# Mutating a minibinder against a Streptomyces DUF7683 protein

The target was a DUF7683 domain-containing protein from Streptomyces.

Target sequence: MGSTHYTVTAYPKDSDFPAGETELTDADPAFLAGLFGIPVERFVDVYPMDAGHMAVLERTAGLAFDPAVYDYFLEVTAG

Starting minibinder: SMSPENYEILATRMHRTDPDLYRRVAAQLLGPDYPDASPAELVRRVVIESGDRIAKNLLEANLRKFVLQTDPELWRAAQ

Predicted structure:
Amino acid sequence: MGSTHYTVTAYPKDSDFPAGETELTDADPAFLAGLFGIPVERFVDVYPMDAGHMAVLERTAGLAFDPAVYDYFLEVTAG
Amino acid sequence: SMSPENYEILATRMHRTDPDLYRRVAAQLLGPDYPDASPAELVRRVVIESGDRIAKNLLEANLRKFVLQTDPELWRAAQ
């Protein structure tokens, strides 16, 4: 139970401003780190999401992605 | 969107305040051989020269995460 937070941030492809943020409140740190191919003890930064990441998180966390409109990043924040 | 000058101000603050984070961000954006790129070089390559929207937004997301946590007035001023 750390104070680590995981947030998905959306950036519209036609703008430099982020459009929205969604916190993953039920996320398992080891699962997310494994999805990104990063050891959990180094999983502390900001990472671009690809189609594989999005497909997994749609299934496991119920997130909705629109990659034709947005670029997405996973942000890890120690709190 | 932020001007290149404002990106450099924020990157300089990160470089001075959290050099380990800065080195990870520089390596992520420029490659593993460039963790010690100066803030000016990082901004020049990522914001001015690359035309790579994902890289620019990744830099911005890292700066936003860091600066909001350490000096939110500076973040607002850079907008």
């Amino acid at each position: 139970m750390g104070s680590t937070h995981y947030t998905v941030t959306a950036y519209p492809k036609d703008s430099d401003f982020p459009a929205g943020e969604t916190e993953l409140t039920d996320a398992d740190p080891a699962f997310l780190a494994g999805l990104f191919g990063i050891p959990v003890e180094r999983f502390v930064d900001v990472y671009p999401m690809d189609a594989g990441h999005m497909a997994v998180l749609e299934r496991t966390a119920g997130l909705a992605f629109d990659p034709a409109v947005y670029d997405y990043f996973l942000e890890v924040t120690a709190g | 969107s932020m001007s290149p000058e404002n990106y450099e101000i924020l990157a300089t603050r990160m470089h001075r305040t959290d050099p380990d984070l800065y080195r990870r961000v520089a390596a992520q954006l420029l490659g593993p051989d460039y963790p010690d790129a100066s803030p000016a070089e990082l901004v020049r390559r990522v914001v001015i020269e690359s035309g790579d929207r994902i890289a620019k937004n990744l830099l911005e997301a890292n700066l936003r995460k860091f600066v909001l946590q350490t000096d939110p007035e500076l973040w607002r001023a850079a907008q």

All structures and binding effects described here were predicted by computation, and none was measured in an experiment.

## 1. Q28F and N62L

The first candidate combined Q28F in helix 2 with N62L in helix 4, and predicted binding was far weaker. Binder Gln28 had hydrogen-bonded to the backbone of target Val46, with binder Asn62 resting against the same residue. A phenylalanine side chain cannot make that bond, but no reliable complex emerged to show which mutation did the harm.

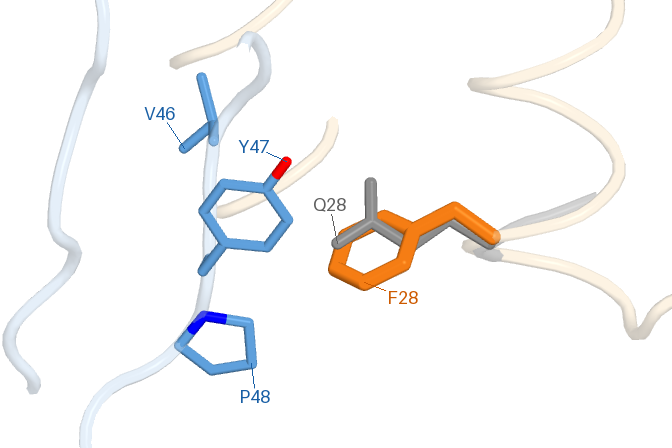
Q28F overlaid on the earlier design's pose, with the old side chain gray, the new one orange, and target Val46, Tyr47 and Pro48 blue. Dashes in these pictures mark polar contacts in a single prediction; the text follows the consensus of the predictions, so the two can differ.

## 2. Q28L and L58I

Pairing Q28L with L58I in helix 4 was predicted to impair binding severely, and the binder could not be placed with confidence. The Gln28 amide was again removed. Binder Leu58 had lain against target Val46, Pro48 and Phe73, a hydrophobic patch that a β-branched isoleucine may fit poorly. Either change could have been responsible.

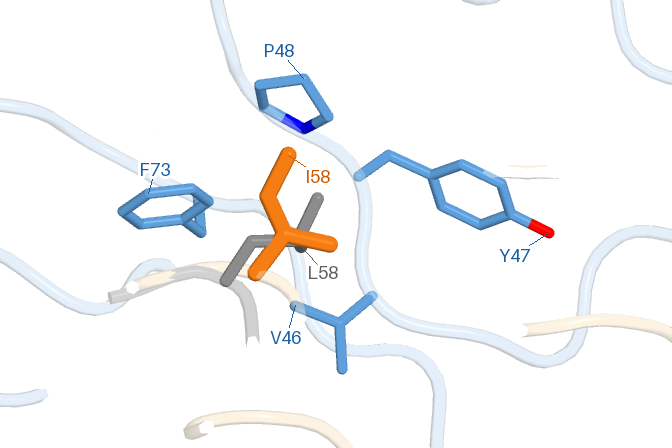
L58I beside target Val46, Tyr47, Pro48 and Phe73.

## 3. N57L

N57L, in helix 4, was predicted to improve binding, and this candidate became the incumbent. Leucine touched target Tyr11 and Phe73 just as asparagine had, although binder Ala61 lost contact with Tyr11. A nonpolar side chain probably suited those rings better than an amide with no hydrogen-bond partner on the target.

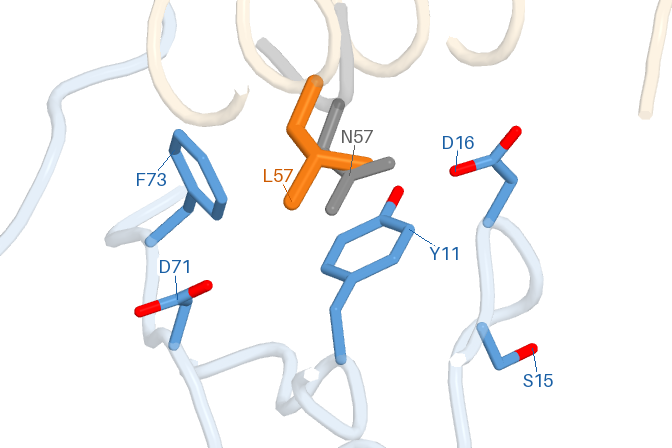
N57L among target Tyr11, Ser15, Asp16, Asp71 and Phe73.

## 4. I54R and L58F

With I54R and L58F in helix 4, the design was predicted to bind far worse than the incumbent. Binder Ile54 had contacted target Asp71 and Phe73, next to the patch covered by binder Leu58. Added charge and bulk may have disrupted this close fit, though the modelled arrangement was too uncertain to tell.

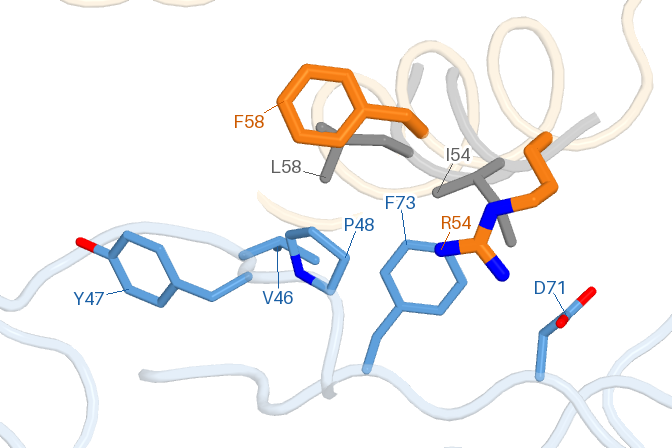
I54R and L58F with target Val46, Pro48, Asp71 and Phe73.

## 5. R64Q

The modelled interface deteriorated sharply with R64Q in helix 4. Binder Arg64 had formed a salt bridge with target Glu21, whereas the shorter, neutral glutamine found no lasting partner. Elsewhere, binder Leu57 and Ala61 gained contacts and Arg24 lost one, but the missing charge pair was the simplest explanation.

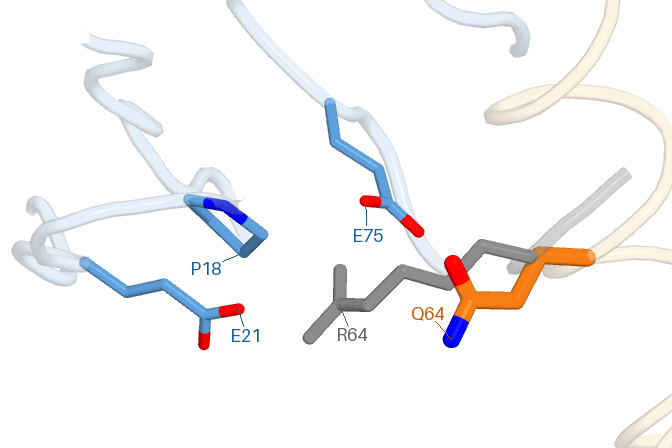
R64Q near target Pro18, Glu21 and Glu75.

## 6. R24G and K65R

R24G in helix 2 and K65R in helix 4 were together predicted to destabilize the complex greatly, leaving no dependable binding mode. Binder Arg24 had made a salt bridge with target Asp45, and binder Lys65 had hydrogen-bonded to the target backbone at Val44 and Val76. Glycine removes the charge and tends to loosen helices, while arginine keeps a charge but changes its geometry. The two effects could not be separated.

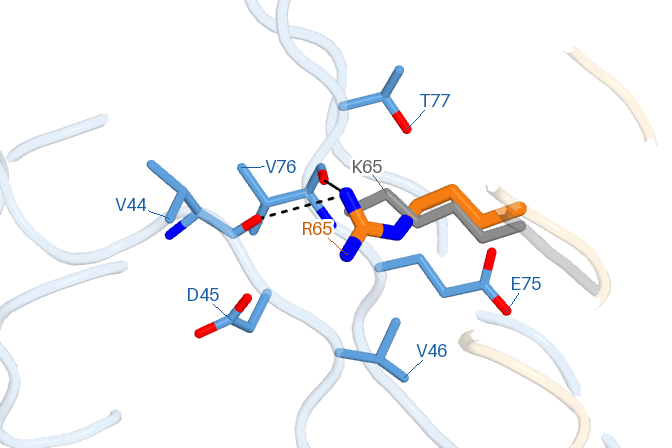
K65R with target Val44, Asp45, Glu75 and Val76.

## 7. K56Q

Predicted binding was weaker with K56Q in helix 4. The binder's lysine had formed a salt bridge with Asp16 in a target loop, which glutamine only grazed. The penalty was smaller than for R64Q, suggesting a useful but less critical charge pair.

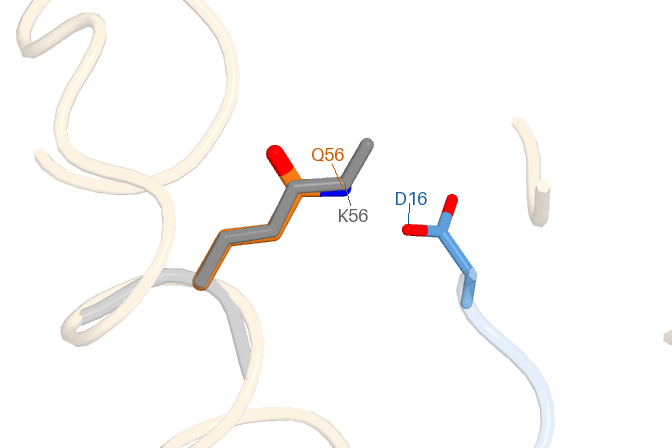
K56Q opposite target Asp16.

## 8. N62G and K65Q

A candidate carrying N62G and K65Q, both in helix 4, was predicted to bind much worse. Glycine removed the side chain that had met target Val46, and glutamine replaced the ammonium group bonded to the backbone of target Val44 and Val76. Both losses were plausible causes, but there was no trustworthy structure in which to check them.

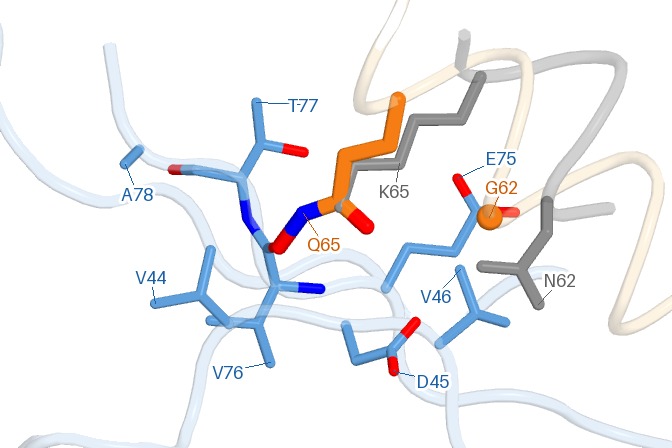
N62G and K65Q alongside target Val44, Val46, Val76 and Thr77.

## 9. R64Y

R64Y was predicted to impair binding heavily. Tyrosine gave up the salt bridge to target Glu21 and made no persistent contact in return, and the binder shifted on the target. Since neither an amide nor an aromatic ring could stand in for arginine, this position probably needed a long, positively charged side chain.

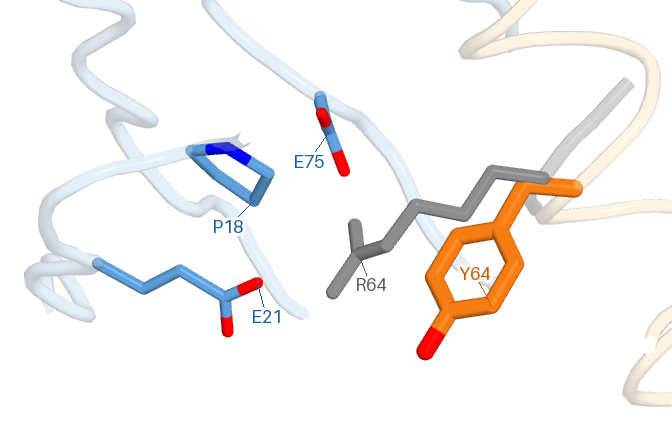
R64Y near target Pro18, Glu21 and Glu75.

## 10. I54F and K56H

Introducing I54F and K56H made the modelled interface deteriorate greatly. Binder Phe54 touched target Pro48 in place of Asp71 and Phe73, and binder Leu58 lost its own contact with Pro48, as though the ring had displaced it. At binder position 56, histidine merely brushed target Asp16 where lysine had made a salt bridge. Both shape and charge may have contributed.

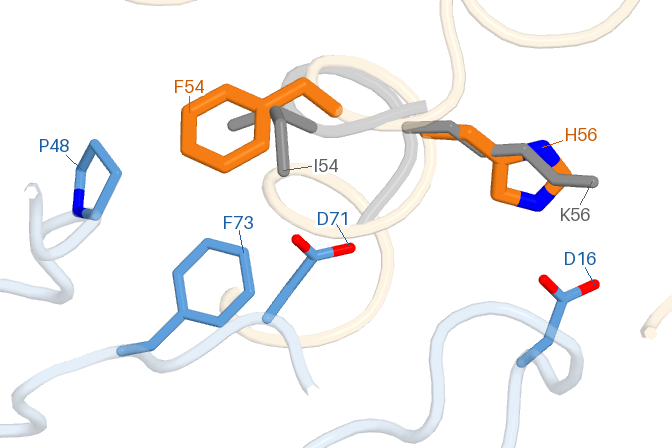
I54F and K56H with target Asp16, Pro48, Asp71 and Phe73.

## 11. K65N

On its own, K65N left predicted binding far weaker. Asparagine lay against target Thr77 and lacked lysine's hydrogen bonds to the Val44 and Val76 backbone, presumably for want of reach. The neighbouring binder Arg64 also exchanged its salt bridge with target Glu21 for a hydrogen bond to target Tyr11, so one mutation disturbed adjacent polar anchors.

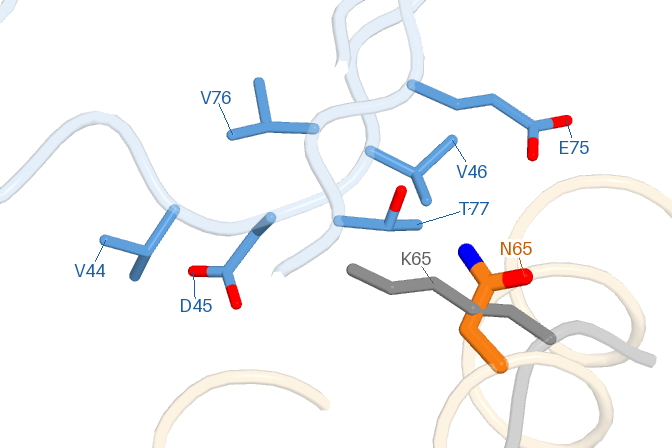
K65N with target Val44, Val46, Val76 and Thr77.

## 12. R53T and N62F

The helix 4 mutations R53T and N62F were predicted to destabilize the complex severely, and no credible placement was found. In the incumbent, binder Arg53 hydrogen-bonded to the backbone of target Pro12, Lys13 and Ser15 and formed salt bridges with target Asp16 and Asp71. Threonine could hardly span that network, and phenylalanine at binder position 62 may also have crowded target Val46.

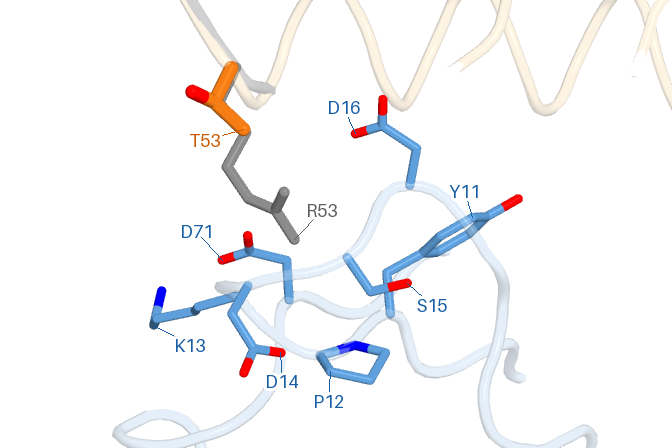
R53T overlaid on the earlier design's pose, with target Pro12, Lys13, Ser15, Asp16 and Asp71.

## 13. Y34M and L57K

The modelled interface improved with Y34M in a loop and L57K in helix 4, and both passed into the new incumbent. Binder residue 34 made no regular target contact before or after. Binder Lys57 kept leucine's contacts with target Tyr11 and Phe73, adding a salt bridge to Asp71 and hydrogen bonds to the backbone of Pro12, Lys13 and Ser15. Binder Arg53 gave up those backbone bonds and sat near the like charge of target Lys13.

Lysine seemed to suit the site by offering a hydrocarbon stem to the rings and a charged tip to the polar groups beyond, although its effect was not isolated from Y34M.

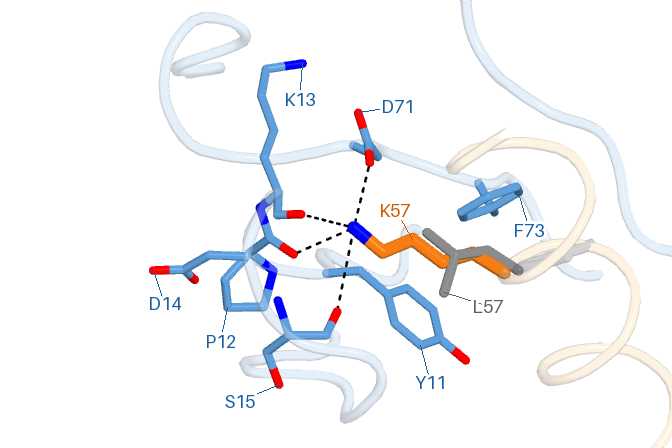
L57K among target Tyr11, Pro12, Lys13, Ser15, Asp71 and Phe73.

## 14. P35E and E60Y

P35E in a loop and E60Y in helix 4 were predicted to stabilize the complex, making this candidate the incumbent. Binder Glu60 had only skimmed target Tyr11 and Asp16, whereas tyrosine settled against target Tyr11, Phe17 and Pro18. Binder Ile54 also gained contact with target Pro48, while binder Arg24 lay less closely against target Asp45.

Aromatic rings pair well with each other and with proline, and neither residue at binder position 35 engaged the target consistently. E60Y was therefore the likelier contributor, though it was never tried alone.

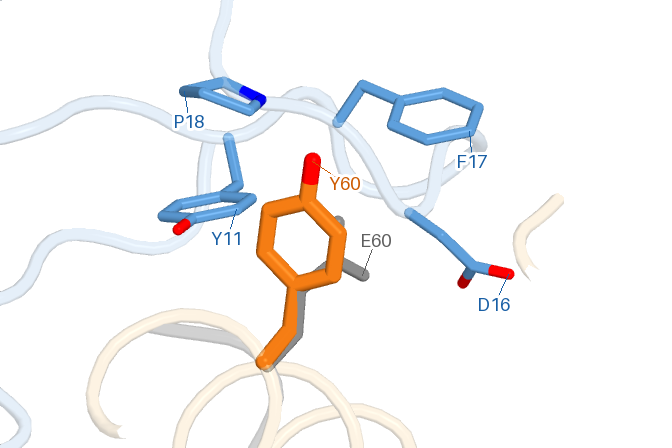
E60Y beside target Tyr11, Asp16, Phe17 and Pro18.

## 15. K57W and Q79V

With K57W and the C-terminal mutation Q79V, the design was predicted to bind far worse. Tryptophan spread over target Tyr11, Ser15, Asp16, Phe17 and Phe73 and kept a backbone hydrogen bond to Pro12. However, it lost the bonds to target Lys13 and Ser15 and the Asp71 salt bridge, which broader coverage apparently could not replace. Q79V removed a fleeting contact with target Phe17 and may have added to the loss.

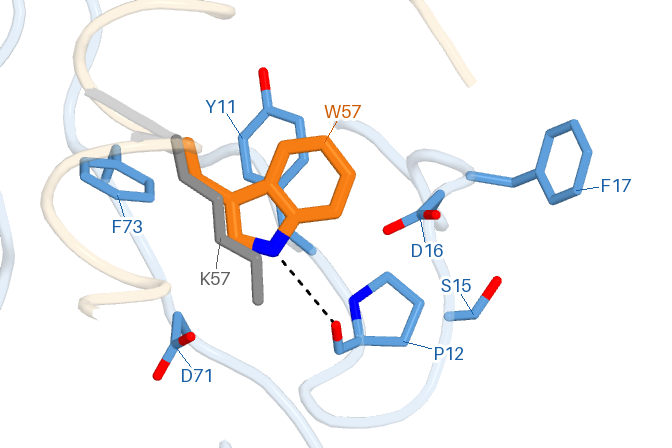
K57W among target Tyr11, Pro12, Phe17, Asp71 and Phe73.

## 16. A61Y

A61Y, in helix 4, was predicted to impair binding greatly. Alanine had scarcely met the target, whereas tyrosine hydrogen-bonded to target Thr9 and Glu75 and lay against Tyr11, Val46 and Phe73. Farther away, binder Ser1 and Lys56 lost contacts with target Asp16, as did binder Arg53 with target Asp71. With so much gained, the contacts did not readily explain the result, though the large ring may have strained the fit.

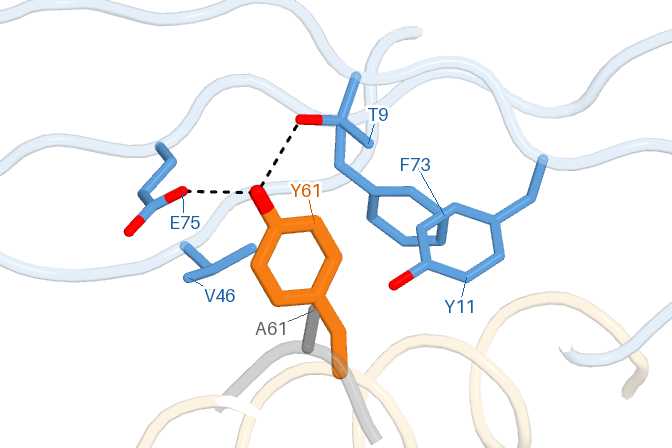
A61Y with target Thr9, Tyr11, Val46, Phe73 and Glu75.

## 17. I54R and K56L

Combining I54R with K56L gave weaker predicted binding. Binder Arg54 still touched target Asp71 but formed no salt bridge with it, and it abandoned target Pro48 and Phe73. Binder Leu56 stayed against target Asp16 without lysine's charge pairing, and binder Ser1 lost its hydrogen bond there. Each mutation arguably put less suitable chemistry at its site.

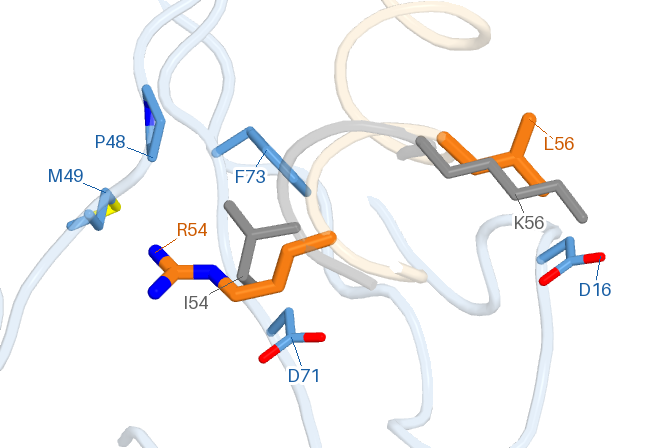
I54R and K56L with target Asp16, Pro48, Asp71 and Phe73.

## 18. I54V and Y60W

The modelled interface deteriorated with I54V and Y60W, so the incumbent stood. The smaller valine retained target Phe73 but lost Pro48 and Asp71. Tryptophan kept target Tyr11 and hydrogen-bonded to the Asp16 backbone, yet left Phe17 and Pro18, while binder Lys56 lost its salt bridge to Asp16. Even these conservative changes appeared to spoil the fit, in unknown proportions.

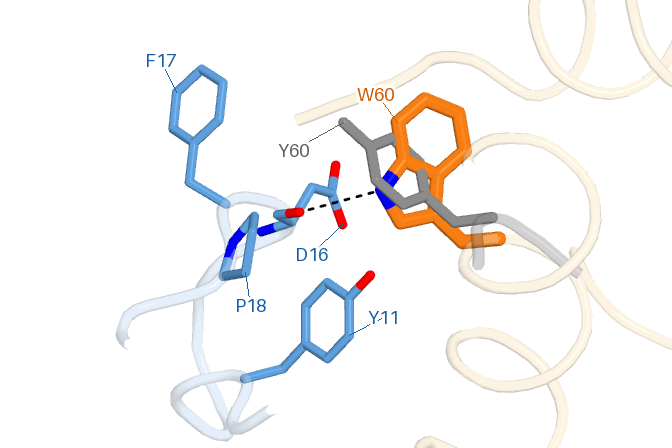
Y60W beside target Tyr11, Asp16, Phe17 and Pro18.

## The final design

The best design was candidate 14, which was predicted to bind far better than the starting minibinder and had a confidently modelled interface. It carried Y34M, P35E, N57K (by way of leucine) and E60Y.

Final sequence: SMSPENYEILATRMHRTDPDLYRRVAAQLLGPDMEDASPAELVRRVVIESGDRIAKKLLYANLRKFVLQTDPELWRAAQ

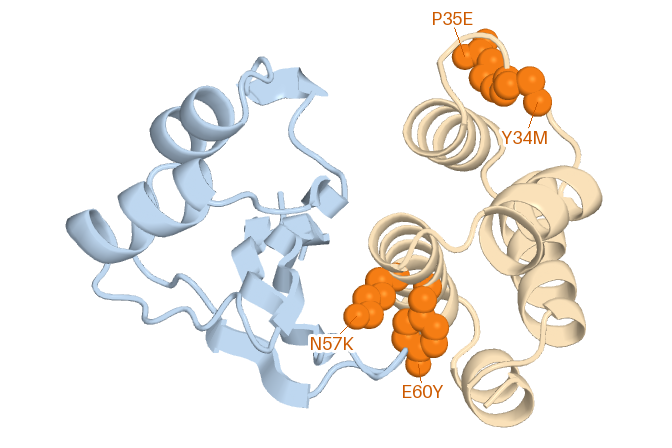
The final complex, with the target pale blue, the binder pale orange and the side chains that differ from the start shown as orange spheres.

## What this target wants from a binder

The predictions favored an interface carried by helix 4, with a closely fitted nonpolar centre. Binder Ile54 and Leu58 together covered target Val46, Pro48 and Phe73, and binder Tyr60 met target Tyr11, Phe17 and Pro18. Alanine was much preferred to tyrosine at binder position 61, and binder Asn62 remained against target Val46.

Around that centre, they favored long, positively charged side chains. Binder Lys57 reached past aromatic rings to target Asp71 and the nearby backbone, binder Lys56 and Arg64 paired with target Asp16 and Glu21, respectively, and binder Lys65 bonded to the backbone of target Val44 and Val76. Binder Arg24, Gln28 and Arg53 added polar contacts, although these residues, like Ile54, Leu58 and Asn62, were mutated only in pairs, so their individual importance remained uncertain.

The changes to avoid, on these predictions, were removing the charge at binder positions 56, 64 or 65, reshaping the nonpolar centre, and adding large rings at positions 57 or 61, even where they touched more of the target.